Editing a minibinder against nucleoside diphosphate kinase

The target is nucleoside diphosphate kinase from Clostridium perfringens.

Target sequence: MRLEKSLVLIKPDAVERNLIGKILEVYEGAGLKIKAMEMKQINKDFAEKHYEEHRDKQFFNSLIKYITRSPLVALILEGEDAIDKIRSLNGATNPEKAEFGTIRRRFALSGTENSVHASDSIESAEKEIKLWFPKVFYEEICG

Starting binder: MPLTPQERFRRDNEAALAALRRAGRSGRPEELKRAFLRVMELINEALEQGIPAGADSKKADAVVDRVFAEFRRRRQ

This is the structural model for those sequences.
Amino acid sequence: MRLEKSLVLIKPDAVERNLIGKILEVYEGAGLKIKAMEMKQINKDFAEKHYEEHRDKQFFNSLIKYITRSPLVALILEGEDAIDKIRSLNGATNPEKAEFGTIRRRFALSGTENSVHASDSIESAEKEIKLWFPKVFYEEICG
Amino acid sequence: MPLTPQERFRRDNEAALAALRRAGRSGRPEELKRAFLRVMELINEALEQGIPAGADSKKADAVVDRVFAEFRRRRQ
């Protein structure tokens, strides 16, 4: 097991419903450490960069409209096996298929308005941290 | 005629990438820090200003990945 970092988003649907604290409690209660946290509203171009691998998907435009509609919270979470641990805590993208007790089972409104994002691999996490928190990325490599 | 915002971004981005490549070859941490953060600053500014930067940001990603992979190898 090794110490990993993941880029996590508490998405607009959750922020609008005042769920930041409840979601953070899940992550910290599982032993994950918050290494960075920033609340902001991103614009279309930033969102398209983050989701560039999905550009050709049918749902792309609706995803961009959703993620940019109001503020989100961006996080770096750290812990042993954090990539898999956070994804397990989040649950399946479709909340109806999410396991009992997961964030998405508890809070998500739909497969699109699914409350949270987490990096799906170490490689994705590094790419996403570089985009969202470049100073943290640099400190990890050269610090 | 003055450069457009996109033309200025591309010029500055190419200069920043050249500096990043030089920093990667030198292996000096402070030079690498300045060059990397400058590249990311330019990309973020372009994104915030709505400048079409998709291809340029993909190019920057590739350069950053290559430079930091080489930096990591030298420290093994």

Every structure here is a prediction, and every statement about binding is drawn from those models rather than from measurement.

1. The first mutant carries S57→D in the binder's helix 3, where serine hydrogen-bonds to the target's K49. The edit is predicted to be neutral, and the starting design remains the running best. Aspartate forms a salt bridge with the same lysine, apparently trading one adequate polar contact for another.

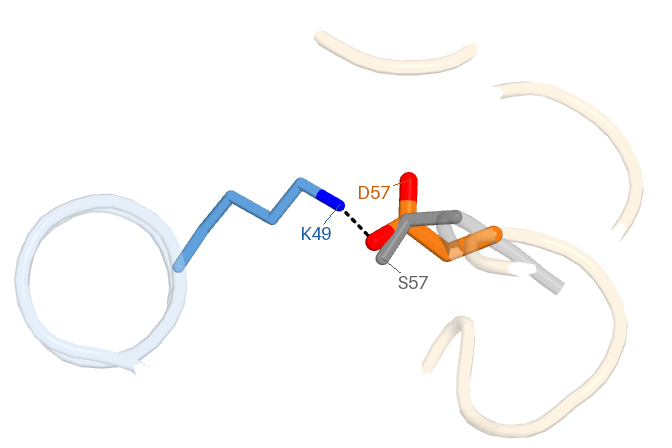
S57→D beside target K49, with the old side chain in gray, the new one in orange and the target in blue. Dashes in these pictures mark polar contacts in a single prediction; the discussion ignores those that don't recur across predictions.

2. K33→Y and F36→D in helix 2 come with D65→T in helix 3. K33 lies against target Y138, F36 against target K130, P134, F137 and Y138, and D65 pairs with target K130. Predicted binding is far weaker, and the binder cannot be placed reliably. A carboxylate on that largely nonpolar patch is a plausible cause, though no edit is isolated.

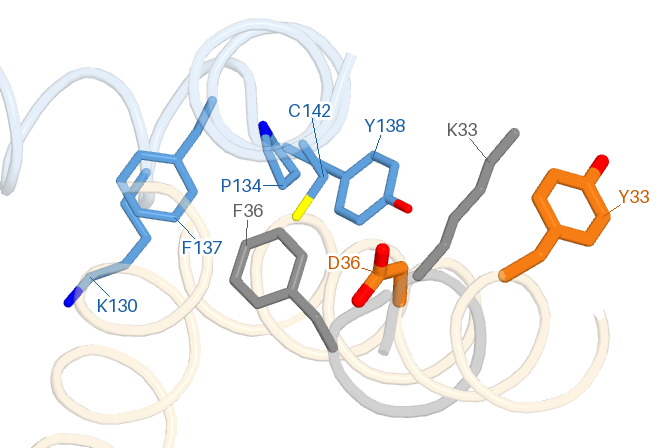
F36→D and K33→Y, overlaid on the earlier pose, with target K130, P134, F137 and Y138.

3. D61→Q changes a helix 3 aspartate that forms a salt bridge with target K49 and sits near the like-charged target E52. This mutant ranks far lower and has no dependable binding mode. The attraction to the lysine probably matters more than any repulsion from the glutamate.

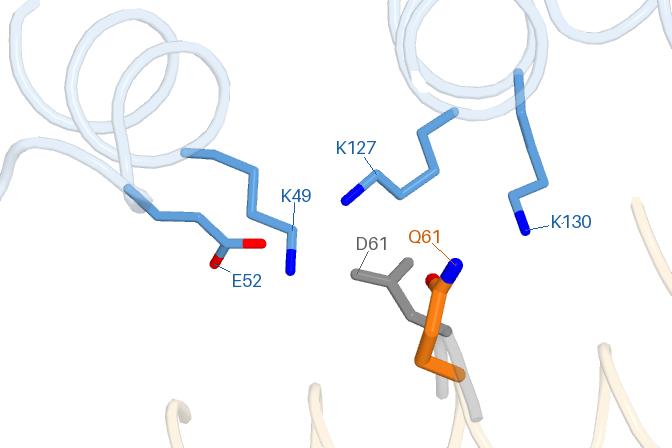
D61→Q among target K49, E52, K127 and K130.

4. K33→R and F68→L alter two neighbors of target Y138; F68, in helix 3, also meets target F137, I141 and C142. Predicted binding is stronger, making this the running best. R33 holds on to the tyrosine and adds a salt bridge to target E139, while L68 retains target F137 and C142. Either the new charge pair or an easier fit for leucine could be responsible.

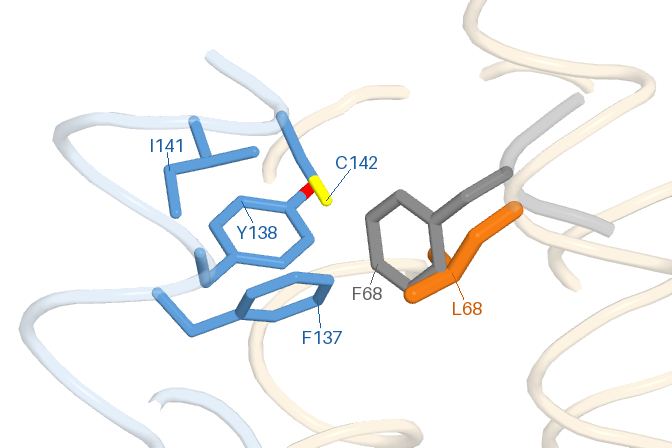
F68→L with target F137, Y138, I141 and C142.

5. F36→N replaces the ring resting on target K130, P134, F137 and Y138. The edit is predicted to be strongly deleterious, leaving the binder's position uncertain. A small amide presumably cannot cover proline and aromatic surfaces as phenylalanine does, which also fits the aspartate in mutant 2.

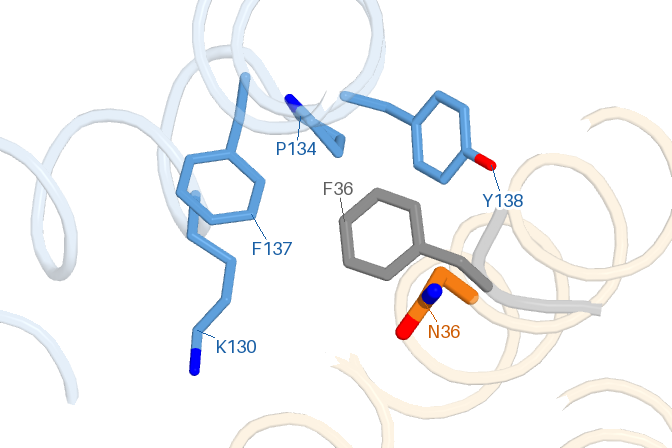
F36→N, overlaid on the earlier pose, with target K130, P134, F137 and Y138.

6. Next come R33→H, N44→L and L68→W. R33 engages target Y138 and E139, N44 in helix 2 grazes target F46, L131 and P134, and L68 meets target F137 and C142. The mutant ranks far lower, with no trustworthy complex to inspect. Tryptophan may crowd its site, or histidine may lose the salt bridge, but the edits cannot be separated.

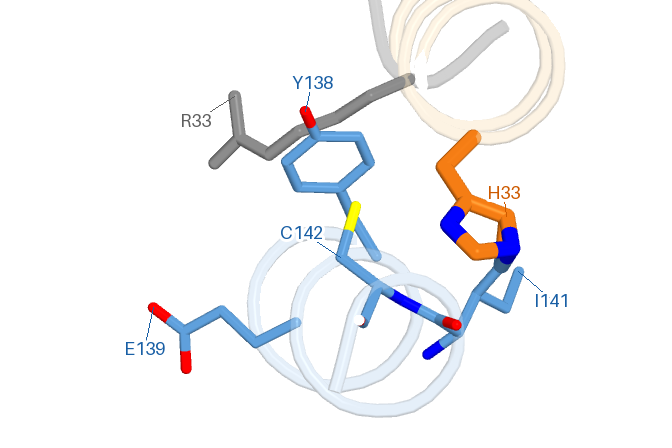
R33→H with target Y138, E139, I141 and C142.

7. R33→K is paired with E48→Q in helix 2. R33 contacts target Y138 and E139, and E48 makes a backbone hydrogen bond to target N43. Predicted binding is about the same, so the running best stands. Both positions keep their backbone hydrogen bonds, but the salt bridge to target E139 disappears, suggesting that it contributes little.

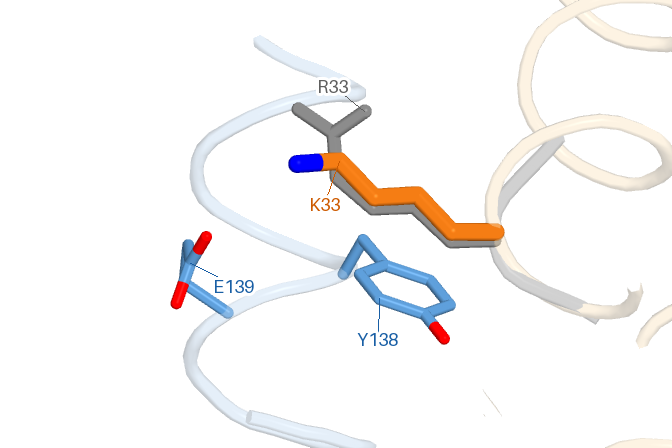
R33→K beside target Y138 and E139.

8. M40→Y and N44→H lie a turn apart on helix 2. M40 rests on target K130 and P134, while N44 only skims target F46, L131 and P134. The pair is predicted to be beneficial and is carried forward. Y40 keeps methionine's partners, and H44 settles against target F46 and P134 and hydrogen-bonds to the backbone of target L131. That bond is an appealing explanation, although tyrosine's broader surface may also help.

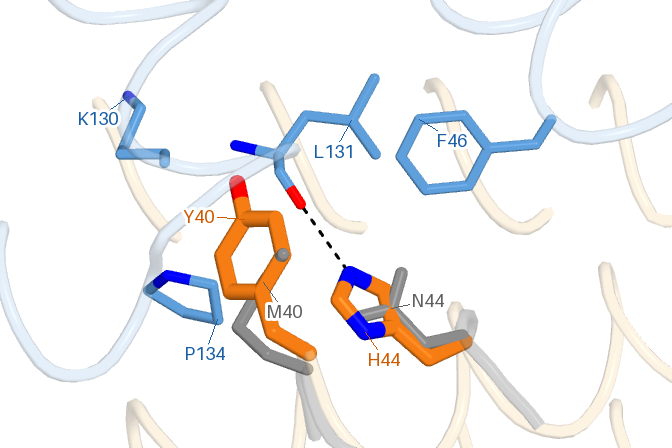
M40→Y and N44→H with target F46, K130, L131 and P134.

9. This mutant combines L47→I, S57→T and L68→F. L47, in helix 2, nestles among target D45, F46 and K49, with a backbone hydrogen bond to target N43; S57 bonds to target K49, and L68 touches target F137. Predicted binding is much weaker, and no reliable arrangement emerges. Since the starting design accommodates F68, suspicion leans toward the two beta-branched residues, which tend to suit helices less well.

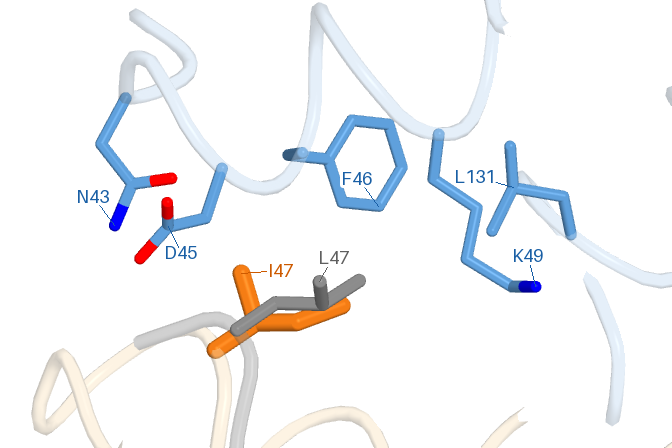
L47→I with target N43, D45, F46, K49 and L131.

10. K58→W and R72→K both fall in helix 3. K58 brushes target K49 and E52, and R72 forms a salt bridge with target E126. The mutant ranks far lower. W58 lies against target E52 and hydrogen-bonds to it, but K72 loses the bridge and merely grazes target I141. Arginine's reach may be needed here, although a cost from tryptophan cannot be excluded.

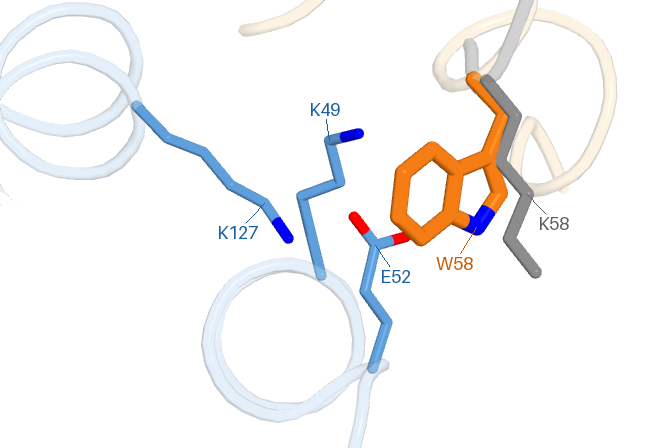
K58→W with target K49, E52 and K127.

11. E48→I and R72→Y replace a glutamate now in marginal contact with target N43 and the arginine paired with target E126. Together they are predicted to be strongly deleterious, and the docking becomes uncertain. Tyrosine cannot supply a positive charge, which again points to R72 without isolating it.

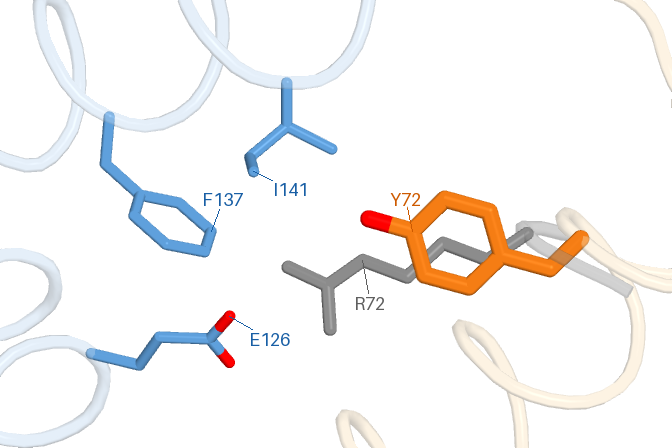
R72→Y, overlaid on the earlier pose, with target E126, F137 and I141.

12. D65→N puts an amide in place of the carboxylate paired with target K130. This ranks higher and becomes the running best. N65 hydrogen-bonds to the same lysine, so the contacts alone do not explain the gain. Perhaps a neutral group costs less to withdraw from water.

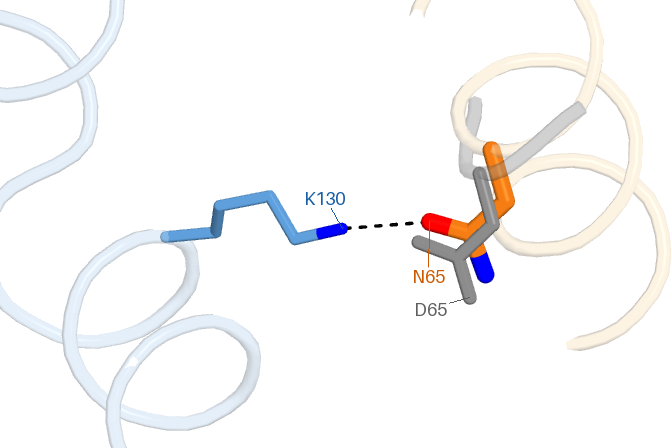
D65→N beside target K130.

13. L42→V in helix 2, E48→Q and the loop edit A53→I arrive together. Neither L42 nor A53 contacts the target consistently, while E48 makes a backbone hydrogen bond to target N43. Predicted binding is stronger, and all three pass into the running best. V42 still has no steady partner, Q48 and I53 only brush target N43 and K49 respectively, and binder H44 loses its contact with target F46. None of this accounts for the improvement.

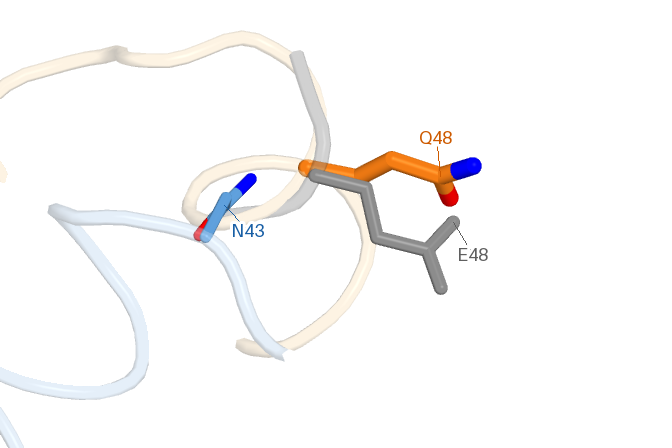
E48→Q beside target N43.

14. N65→Y swaps the amide bonded to target K130 for an aromatic ring. The edit is predicted to be strongly deleterious. Y65 finds no lasting target contact, suggesting that this site suits a short polar group able to meet the lysine.

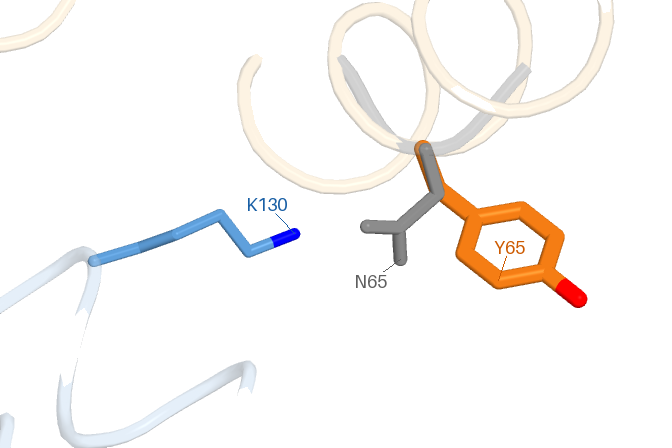
N65→Y beside target K130.

15. Q48→H and L68→K change a glutamine at the fringe of target N43 and the leucine against target F137. Predicted binding is far weaker, without a credible placement for the binder. A charge on that hydrophobic surface seems the likelier problem, though histidine is not tested alone.

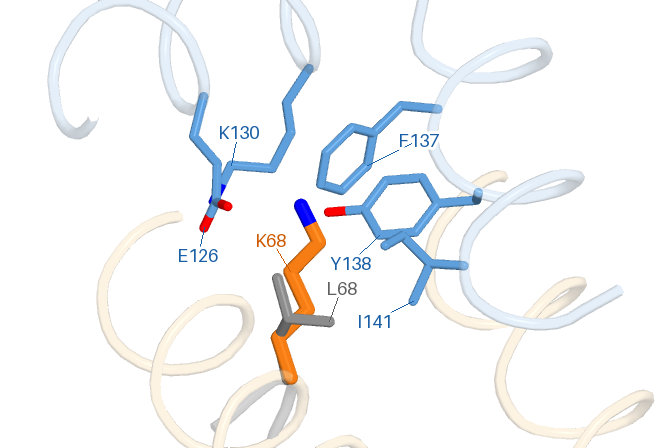
L68→K, overlaid on the earlier pose, with target E126, K130, F137, Y138 and I141.

16. L32→F in helix 2 accompanies V64→E in helix 3. L32 lightly touches target C142, and V64 just reaches target K130 and Y138. The mutant ranks far lower, and its interface cannot be read with confidence. Such faint contacts explain little; added bulk or charge might disturb the packing of the binder's own helices.

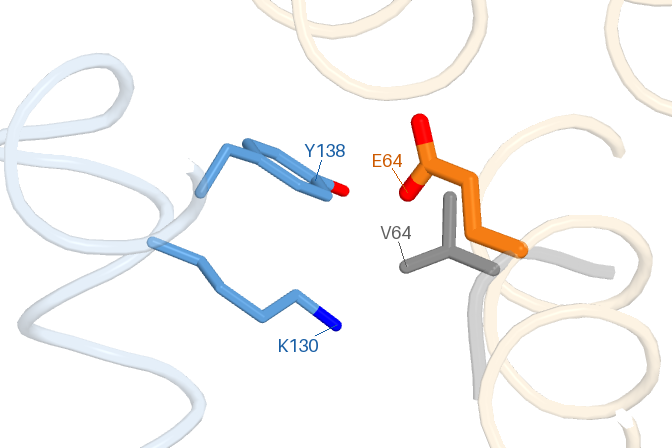
V64→E with target K130 and Y138.

17. F36→L is combined with D61→Q. F36 now lies against target Y138 and C142, and D61 still pairs with target K49. Predicted binding is much weaker, and the complex is poorly defined. D61→Q has that effect alone in mutant 3, so whether leucine can serve at position 36 remains open.

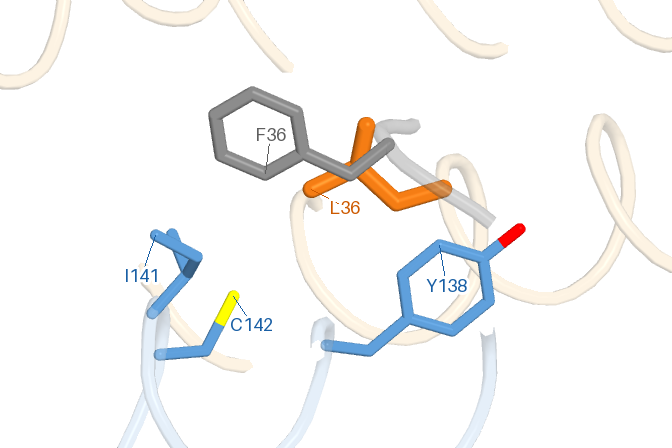
F36→L with target Y138, I141 and C142.

18. L37→Q changes a helix 2 leucine that covers target P134, K135 and Y138. It ranks far lower than the running best. Q37 retains only target K135, so the likely cost is lost nonpolar contact with the proline and tyrosine.

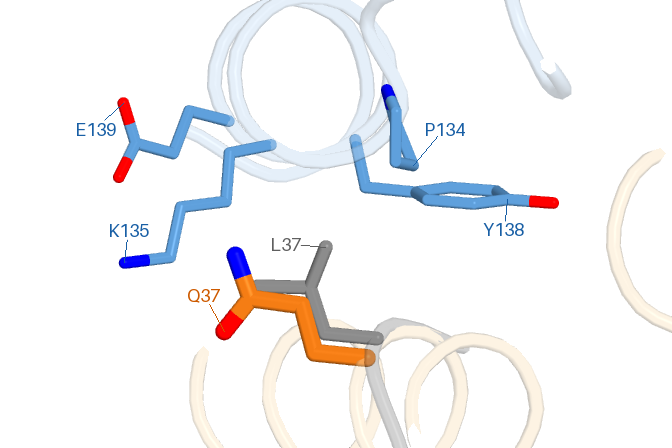
L37→Q with target P134, K135, Y138 and E139.

The best design overall is mutant 13, which carries K33→R, M40→Y, L42→V, N44→H, E48→Q, A53→I, D65→N and F68→L. Its predicted binding is far stronger than that of the starting design, and its interface is modelled with confidence.

Final binder: MPLTPQERFRRDNEAALAALRRAGRSGRPEELRRAFLRVYEVIHEALQQGIPIGADSKKADAVVNRVLAEFRRRRQ

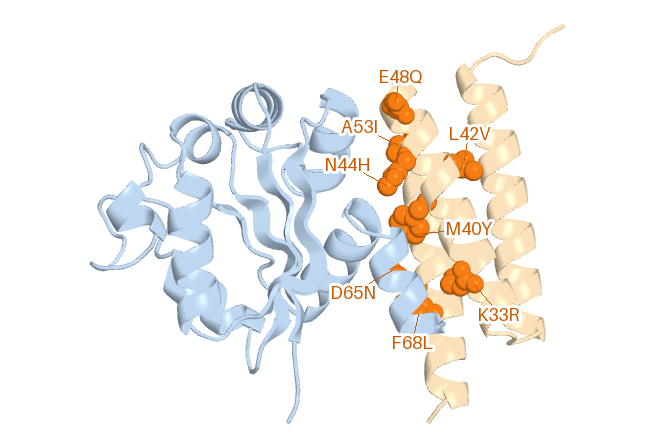
The final complex, with the target in pale blue, the binder in pale orange and side chains that differ from the start as orange spheres.

The predictions favor a binder that covers the target's P134 to C142 surface with nonpolar side chains, here F36, L37, Y40, L68 and F71. The evidence is clearest for binder F36 and L37, where single polar edits are very costly. Alongside them, binder H44 reaches the backbone of target L131, and binder L47 sits among target D45, F46 and K49, though neither is tested alone.

Around that core, the predictions favor specific polar partners: aspartate at binder position 61 for target K49, a short neutral amide at 65 for target K130, and probably arginine at 72 for target E126. Binder position 57 accepts serine or aspartate, and 33 appears to accept lysine or arginine. The models argue against small polar residues at binder position 36, glutamine at 37 or 61, and a bulky ring at 65. Less certainly, because those edits come in combinations, they also discourage charge at 64 or 68 and beta-branching at 47 or 57.